# Mutating a minibinder against a Legionellales prophage regulatory protein-like protein

The starting design was an 82-residue helical minibinder that rested its second, third and fourth helices against a prophage regulatory protein-like protein from Legionellales.

Target sequence: MQHTEFKQQILFISDLEQILGRDRLTIRRWWLIGKFPRPVKLNGTTLAWHIESIEQWINNNIKQEETEVAI

Starting design: SRREAARLFDENMNVSPEELREAAVKFGLVPPSTTSPAEVRAAARRFAVDYVLEDAADRGKSLRQSGRDFPVRFLEIANADD

Binder residues Phe27, Phe47, Tyr51, Phe70 and Ile77 gathered around the target's Leu25. Charged pairs bordered this hydrophobic cluster: binder Glu54 and Asp58 met target Arg24, Glu54 also reached target Arg28, and binder Arg73 paired with target Asp23. None of these binders was made or assayed, so all structures and outcomes are computed predictions.

## Trial 1: F27Y

F27Y was predicted to weaken binding. The tyrosine lay against target Leu25 and Arg29 as phenylalanine had, but neighboring binder Lys26 lost its backbone hydrogen bond to Arg29. The added hydroxyl may have disturbed the local fit.

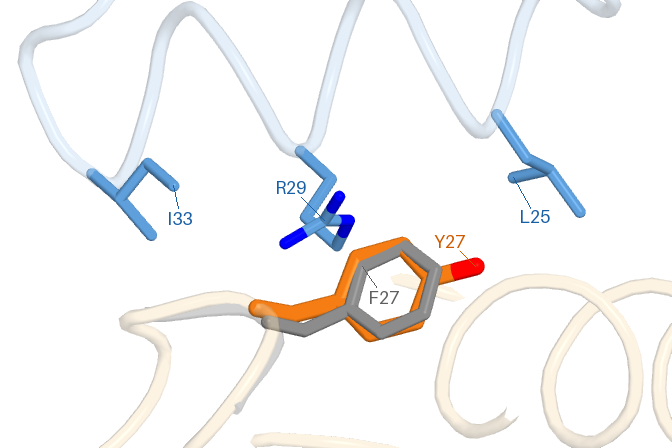
F27Y with target Leu25, Arg29 and Ile33, showing the old side chain in gray, the new one in orange and target residues in blue. Here and below, any dashes link polar atoms that lie close in one sampled model; the text counts only contacts that most of the models share.

## Trial 2: Y51F

Y51F made the modelled interaction weaker. With or without its hydroxyl, this ring on the third helix touched target Arg24 and Leu25, so the contacts did not explain the loss.

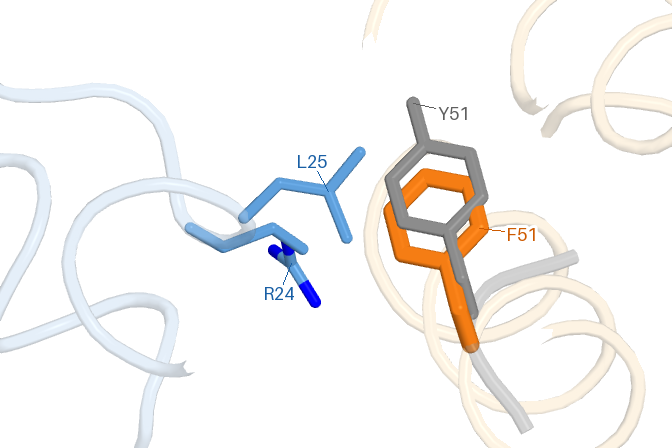
Y51F beside target Arg24 and Leu25.

## Trial 3: E54Y

E54Y was expected to hurt. Glutamate had touched target Ile13 and formed salt bridges with Arg24 and Arg28. Tyrosine instead leaned on target Leu47 and hydrogen-bonded to its backbone. Binder Asp55 picked up Arg24, but the new contacts apparently did not repay the lost charge.

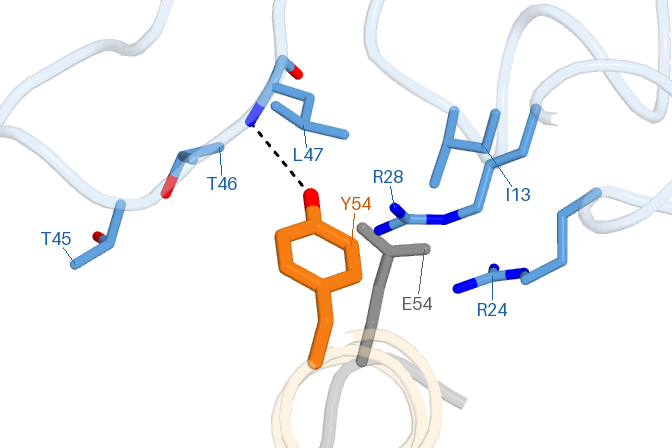
E54Y among target Ile13, Arg24, Arg28 and Leu47.

## Trial 4: E54D

E54D was predicted to weaken binding greatly, and the binder could no longer be placed reliably. Aspartate keeps the charge but is one carbon shorter, which suggested that reach mattered here too.

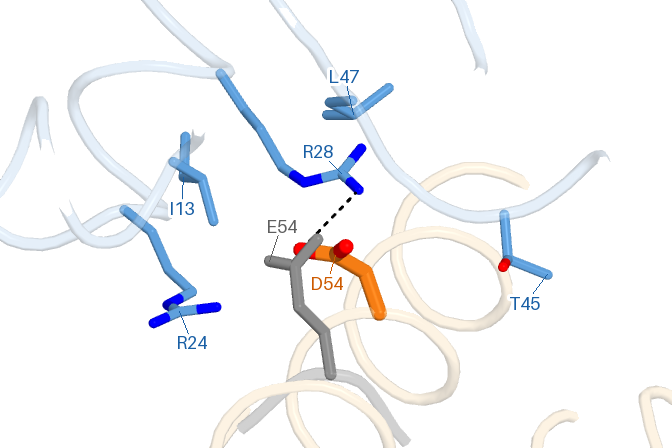
E54D near target Ile13, Arg24 and Arg28.

## Trial 5: R2A

R2A was predicted to strengthen binding, and the variant became the running best. Neither arginine nor alanine made a lasting target contact from this spot on the first helix, leaving the gain unexplained.

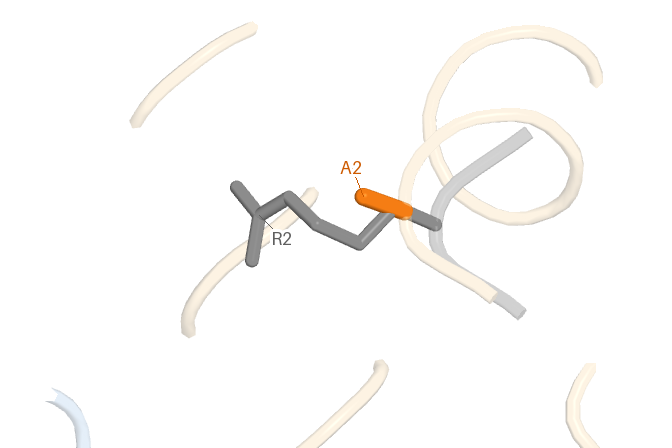
R2A, with no target residue close enough to draw.

## Trial 6: S66T

With S66T, the modelled interaction got much weaker. Neither residue held a target contact, yet binder Glu54 lost its hold on target Ile13 and Arg24, while binder Asp55 paired with Arg24. Threonine's branched side chain may have acted indirectly by unsettling the fourth helix.

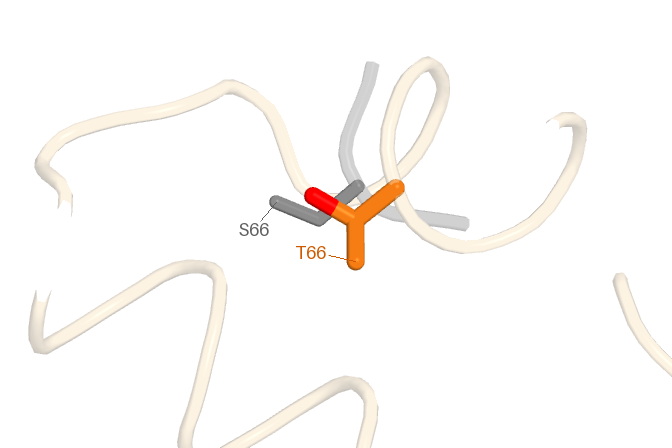
S66T, with no target residue near enough to show.

## Trial 7: E22R, T34V, Y51F and P71V

Together, E22R, T34V, Y51F and P71V were expected to help, and all were carried forward. Only position 51 steadily touched the target, where phenylalanine added Arg28 to the existing Arg24 and Leu25 contacts. Binder Asp50 and Asp55 gained salt bridges to target Arg28 and Arg24, respectively, and binder Lys26 settled against target Arg29. Binder Glu54 and Asp58 lost some packing. No single mutation could be credited, and Y51F alone had been unfavorable.

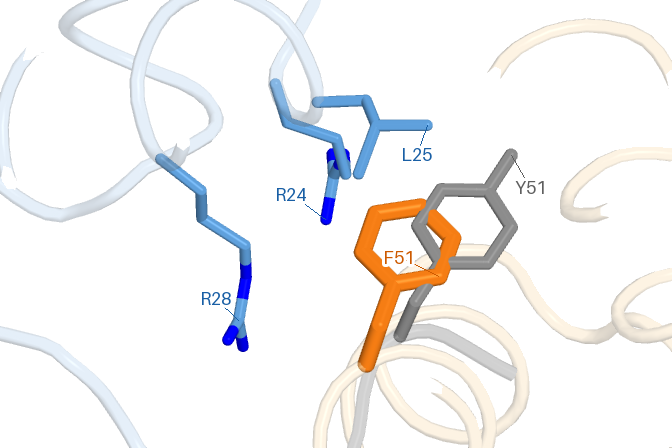
Y51F with target Arg24, Leu25 and Arg28.

## Trial 8: E54I

E54I weakened the modelled interaction. It traded a salt bridge with target Arg24 for packing against Thr45 and Leu47. As with tyrosine, contact with the target's strand seemed a poor substitute for a long acidic side chain.

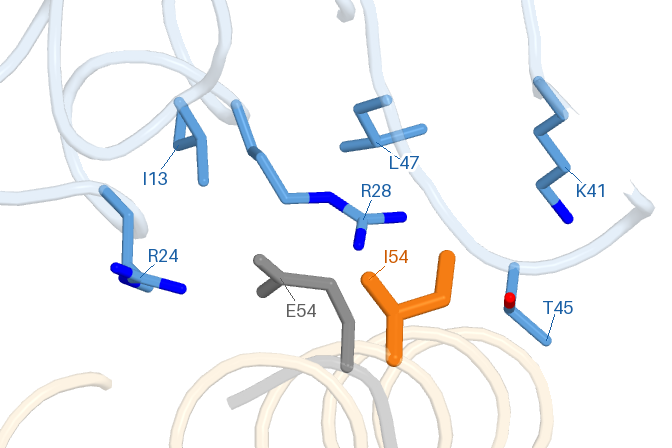
E54I near target Arg24, Thr45 and Leu47.

## Trial 9: R73K

R73K was expected to hurt. Lysine still touched target Asp23 and Leu25, but lacked arginine's salt bridge to Asp23 and hydrogen bond to Thr26. Arginine's broad guanidinium group probably served both partners in a way that a single amine could not.

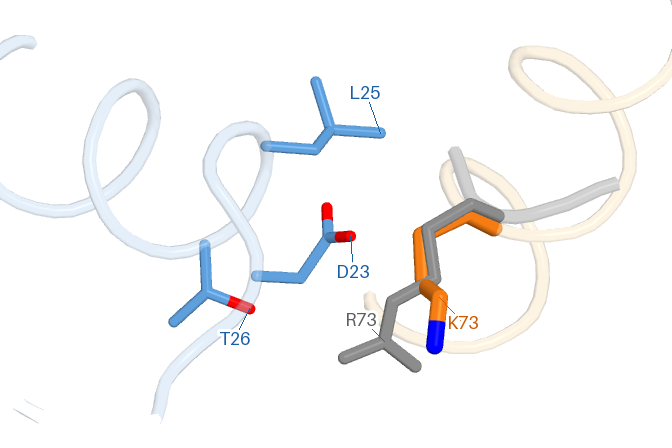
R73K beside target Asp23, Leu25 and Thr26.

## Trial 10: F70E

F70E was predicted to weaken binding sharply. Phenylalanine had rested on target Leu25, and the variant had no dependable bound arrangement. A carboxylate was probably a poor partner for that nonpolar side chain.

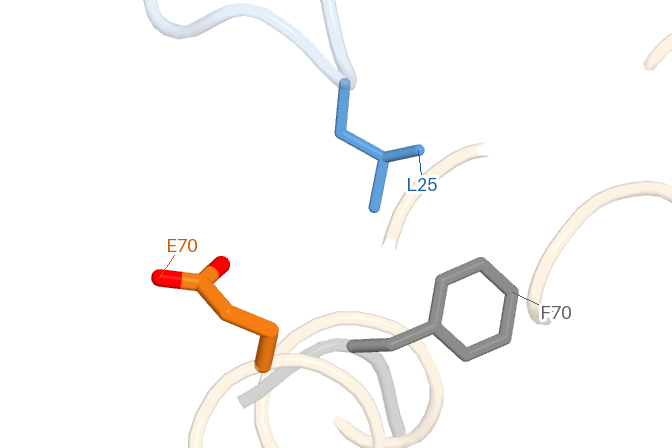
F70E laid onto the earlier design's pose, beside target Leu25.

## Trial 11: K26Y, F27D, F70M and R73Q

Combining K26Y, F27D, F70M and R73Q made the modelled interaction far weaker. The original residues had collectively held target Asp23, Leu25, Thr26 and Arg29. The variant's placement was too uncertain to read new contacts, and the blame could not be divided.

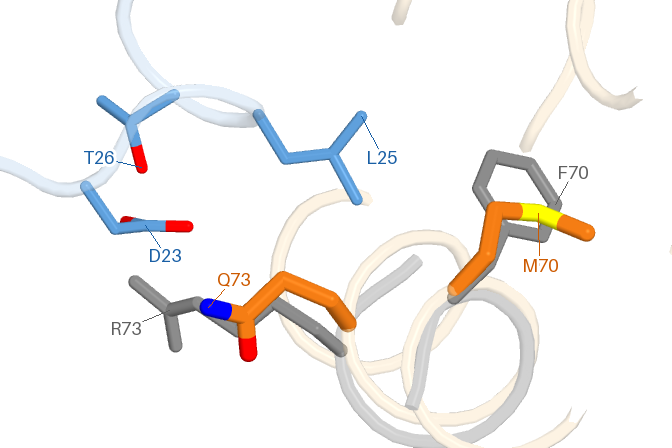
R73Q and F70M laid onto the earlier pose, with target Asp23, Leu25 and Thr26.

## Trial 12: F47E

F47E made the modelled interaction stronger and joined the running best. Glutamate gave up the ring's contact with target Leu25, stayed against Arg28 and Leu32, and added a salt bridge to Arg28. Binder Glu54 also gained contact with target Leu47. Unlike position 70, this site touched an arginine, which probably explained why the same substitution paid off here.

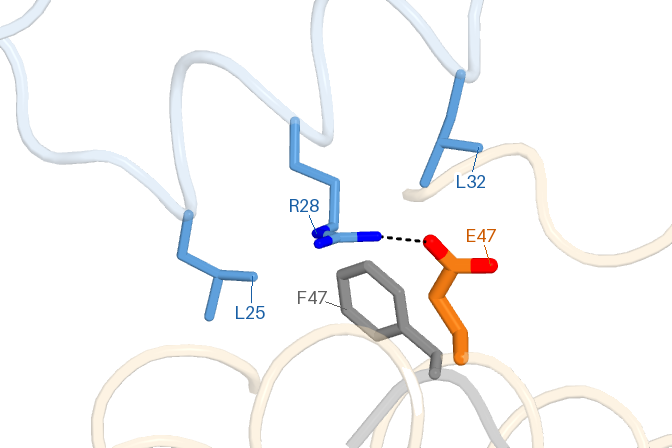
F47E among target Leu25, Arg28 and Leu32.

## Trial 13: F70M

F70M was expected to hurt badly, and no trustworthy placement emerged. Methionine is hydrophobic but flexible, so covering target Leu25 apparently took more than a greasy side chain.

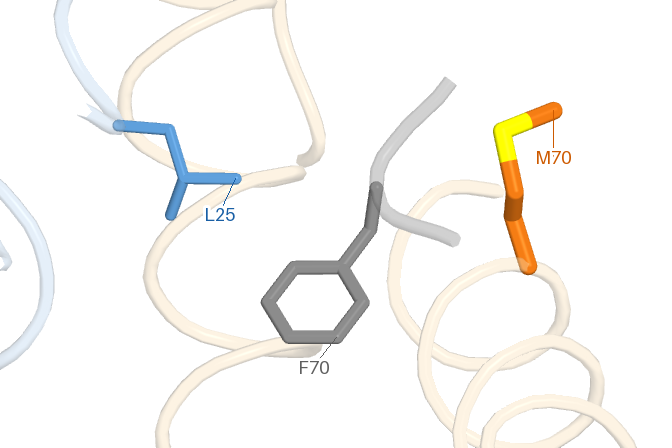
F70M laid onto the earlier pose, next to target Leu25.

## Trial 14: S16D, R46D, E47F and R73K

The set S16D, R46D, E47F and R73K was predicted to weaken binding. Binder Phe47 regained target Leu25 but lost the Arg28 salt bridge, and binder Lys73 again lacked the polar links to target Asp23 and Thr26. Positions 16 and 46 made no lasting target contact. The result fitted earlier trials, though no mutation was isolated.

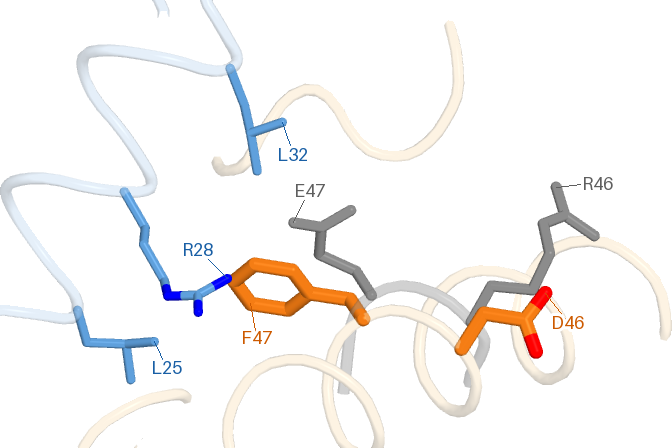
E47F and R46D with target Leu25, Arg28 and Leu32.

## Trial 15: D55S

D55S left the modelled interaction much weaker. Aspartate had formed a salt bridge with target Arg24, which serine only grazed, and the bridge from binder Asp50 to target Arg28 also disappeared. A small neutral residue seemed ill suited to this basic patch.

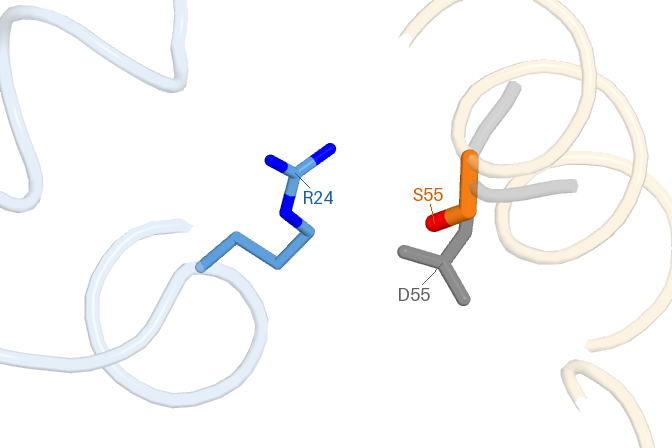
D55S beside target Arg24.

## Trial 16: F70I

F70I was predicted to weaken binding severely. Isoleucine still touched target Leu25, and binder Phe27 gained target Leu32, but binder Asp50 lost its bridge to target Arg28. The flat ring at position 70 may have seated the binder in a way that a branched chain could not.

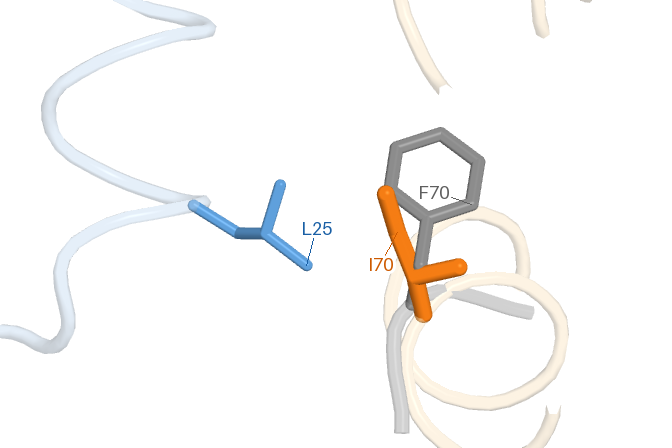
F70I next to target Leu25.

## Trial 17: F51I

F51I was expected to hurt a great deal. Isoleucine kept target Leu25 and Arg28 but lost Arg24, and the binder shifted. Binder Lys26 and Glu47 lost packing on target Arg29 and Arg28, respectively, and binder Asp50 lost its Arg28 bridge. The ring had probably braced the surrounding interface.

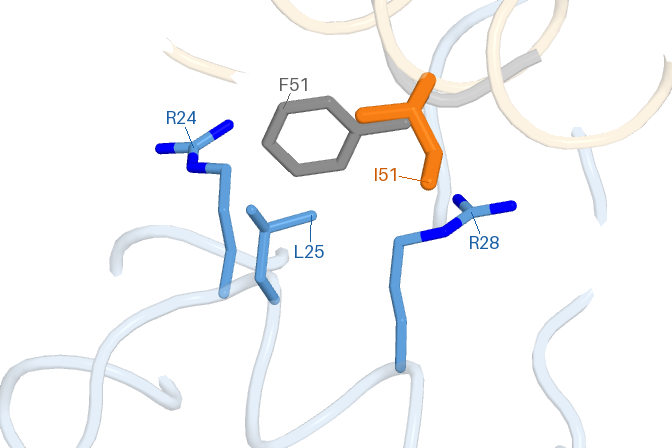
F51I among target Arg24, Leu25 and Arg28.

## Trial 18: A2R, R22E, E47M and E54D

With A2R, R22E, E47M and E54D, the modelled interaction got far weaker. Binder Met47 touched target Arg28 without a salt bridge, and binder Asp54 only brushed target Arg24 and Thr45. Binder Asp50 and Phe51 also lost Arg28, although Phe27 gained contacts. Positions 2 and 22 held no target contact. Lost charge pairing was a plausible cause, but individual effects could not be separated.

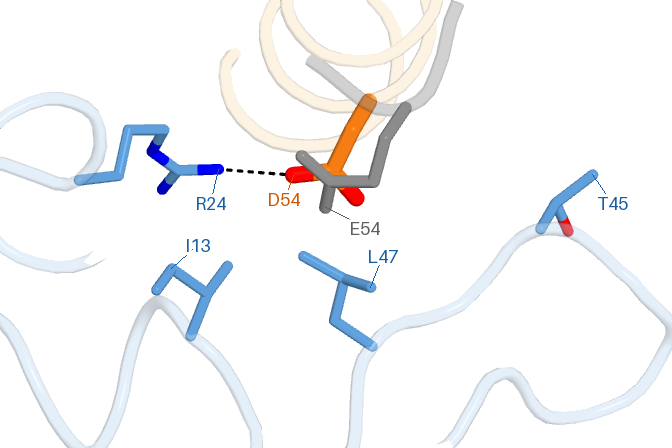
E54D near target Ile13, Arg24, Thr45 and Leu47.

## The final design

The overall best came from trial 12 and carried R2A, E22R, T34V, F47E, Y51F and P71V. It was predicted to bind far more strongly than the start, with a confidently modelled interface.

Final sequence: SAREAARLFDENMNVSPEELRRAAVKFGLVPPSVTSPAEVRAAARREAVDFVLEDAADRGKSLRQSGRDFVVRFLEIANADD

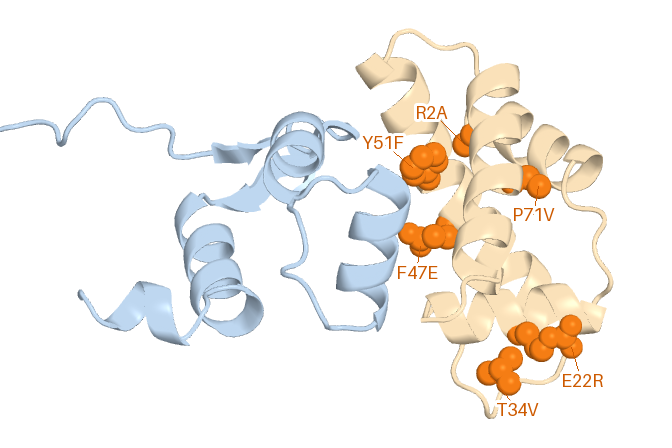
The final complex, with the target pale blue, the binder pale orange and side chains that differ from the start as orange spheres.

## What this target wants from a binder

The predictions favored a hydrophobic cluster around target Leu25, built from binder Phe27, Phe51, Phe70 and Ile77. Aromatic shape appeared important, since every replacement at 70 and isoleucine at 51 fared much worse.

Around that cluster, they favored acids along the third helix: binder Glu47 and Asp50 facing target Arg28, and binder Glu54, Asp55 and Asp58 facing target Arg24. Asp50 also reached target Lys41. Binder Arg73 linked target Asp23 and Thr26, while binder Lys26 held target Arg29 through its backbone and by packing.

They argued against shortening or neutralizing Glu54, removing the charge at 55, and using tyrosine at 27 or lysine at 73. Even positions without target contacts deserved care, as the large predicted cost of threonine at 66 showed.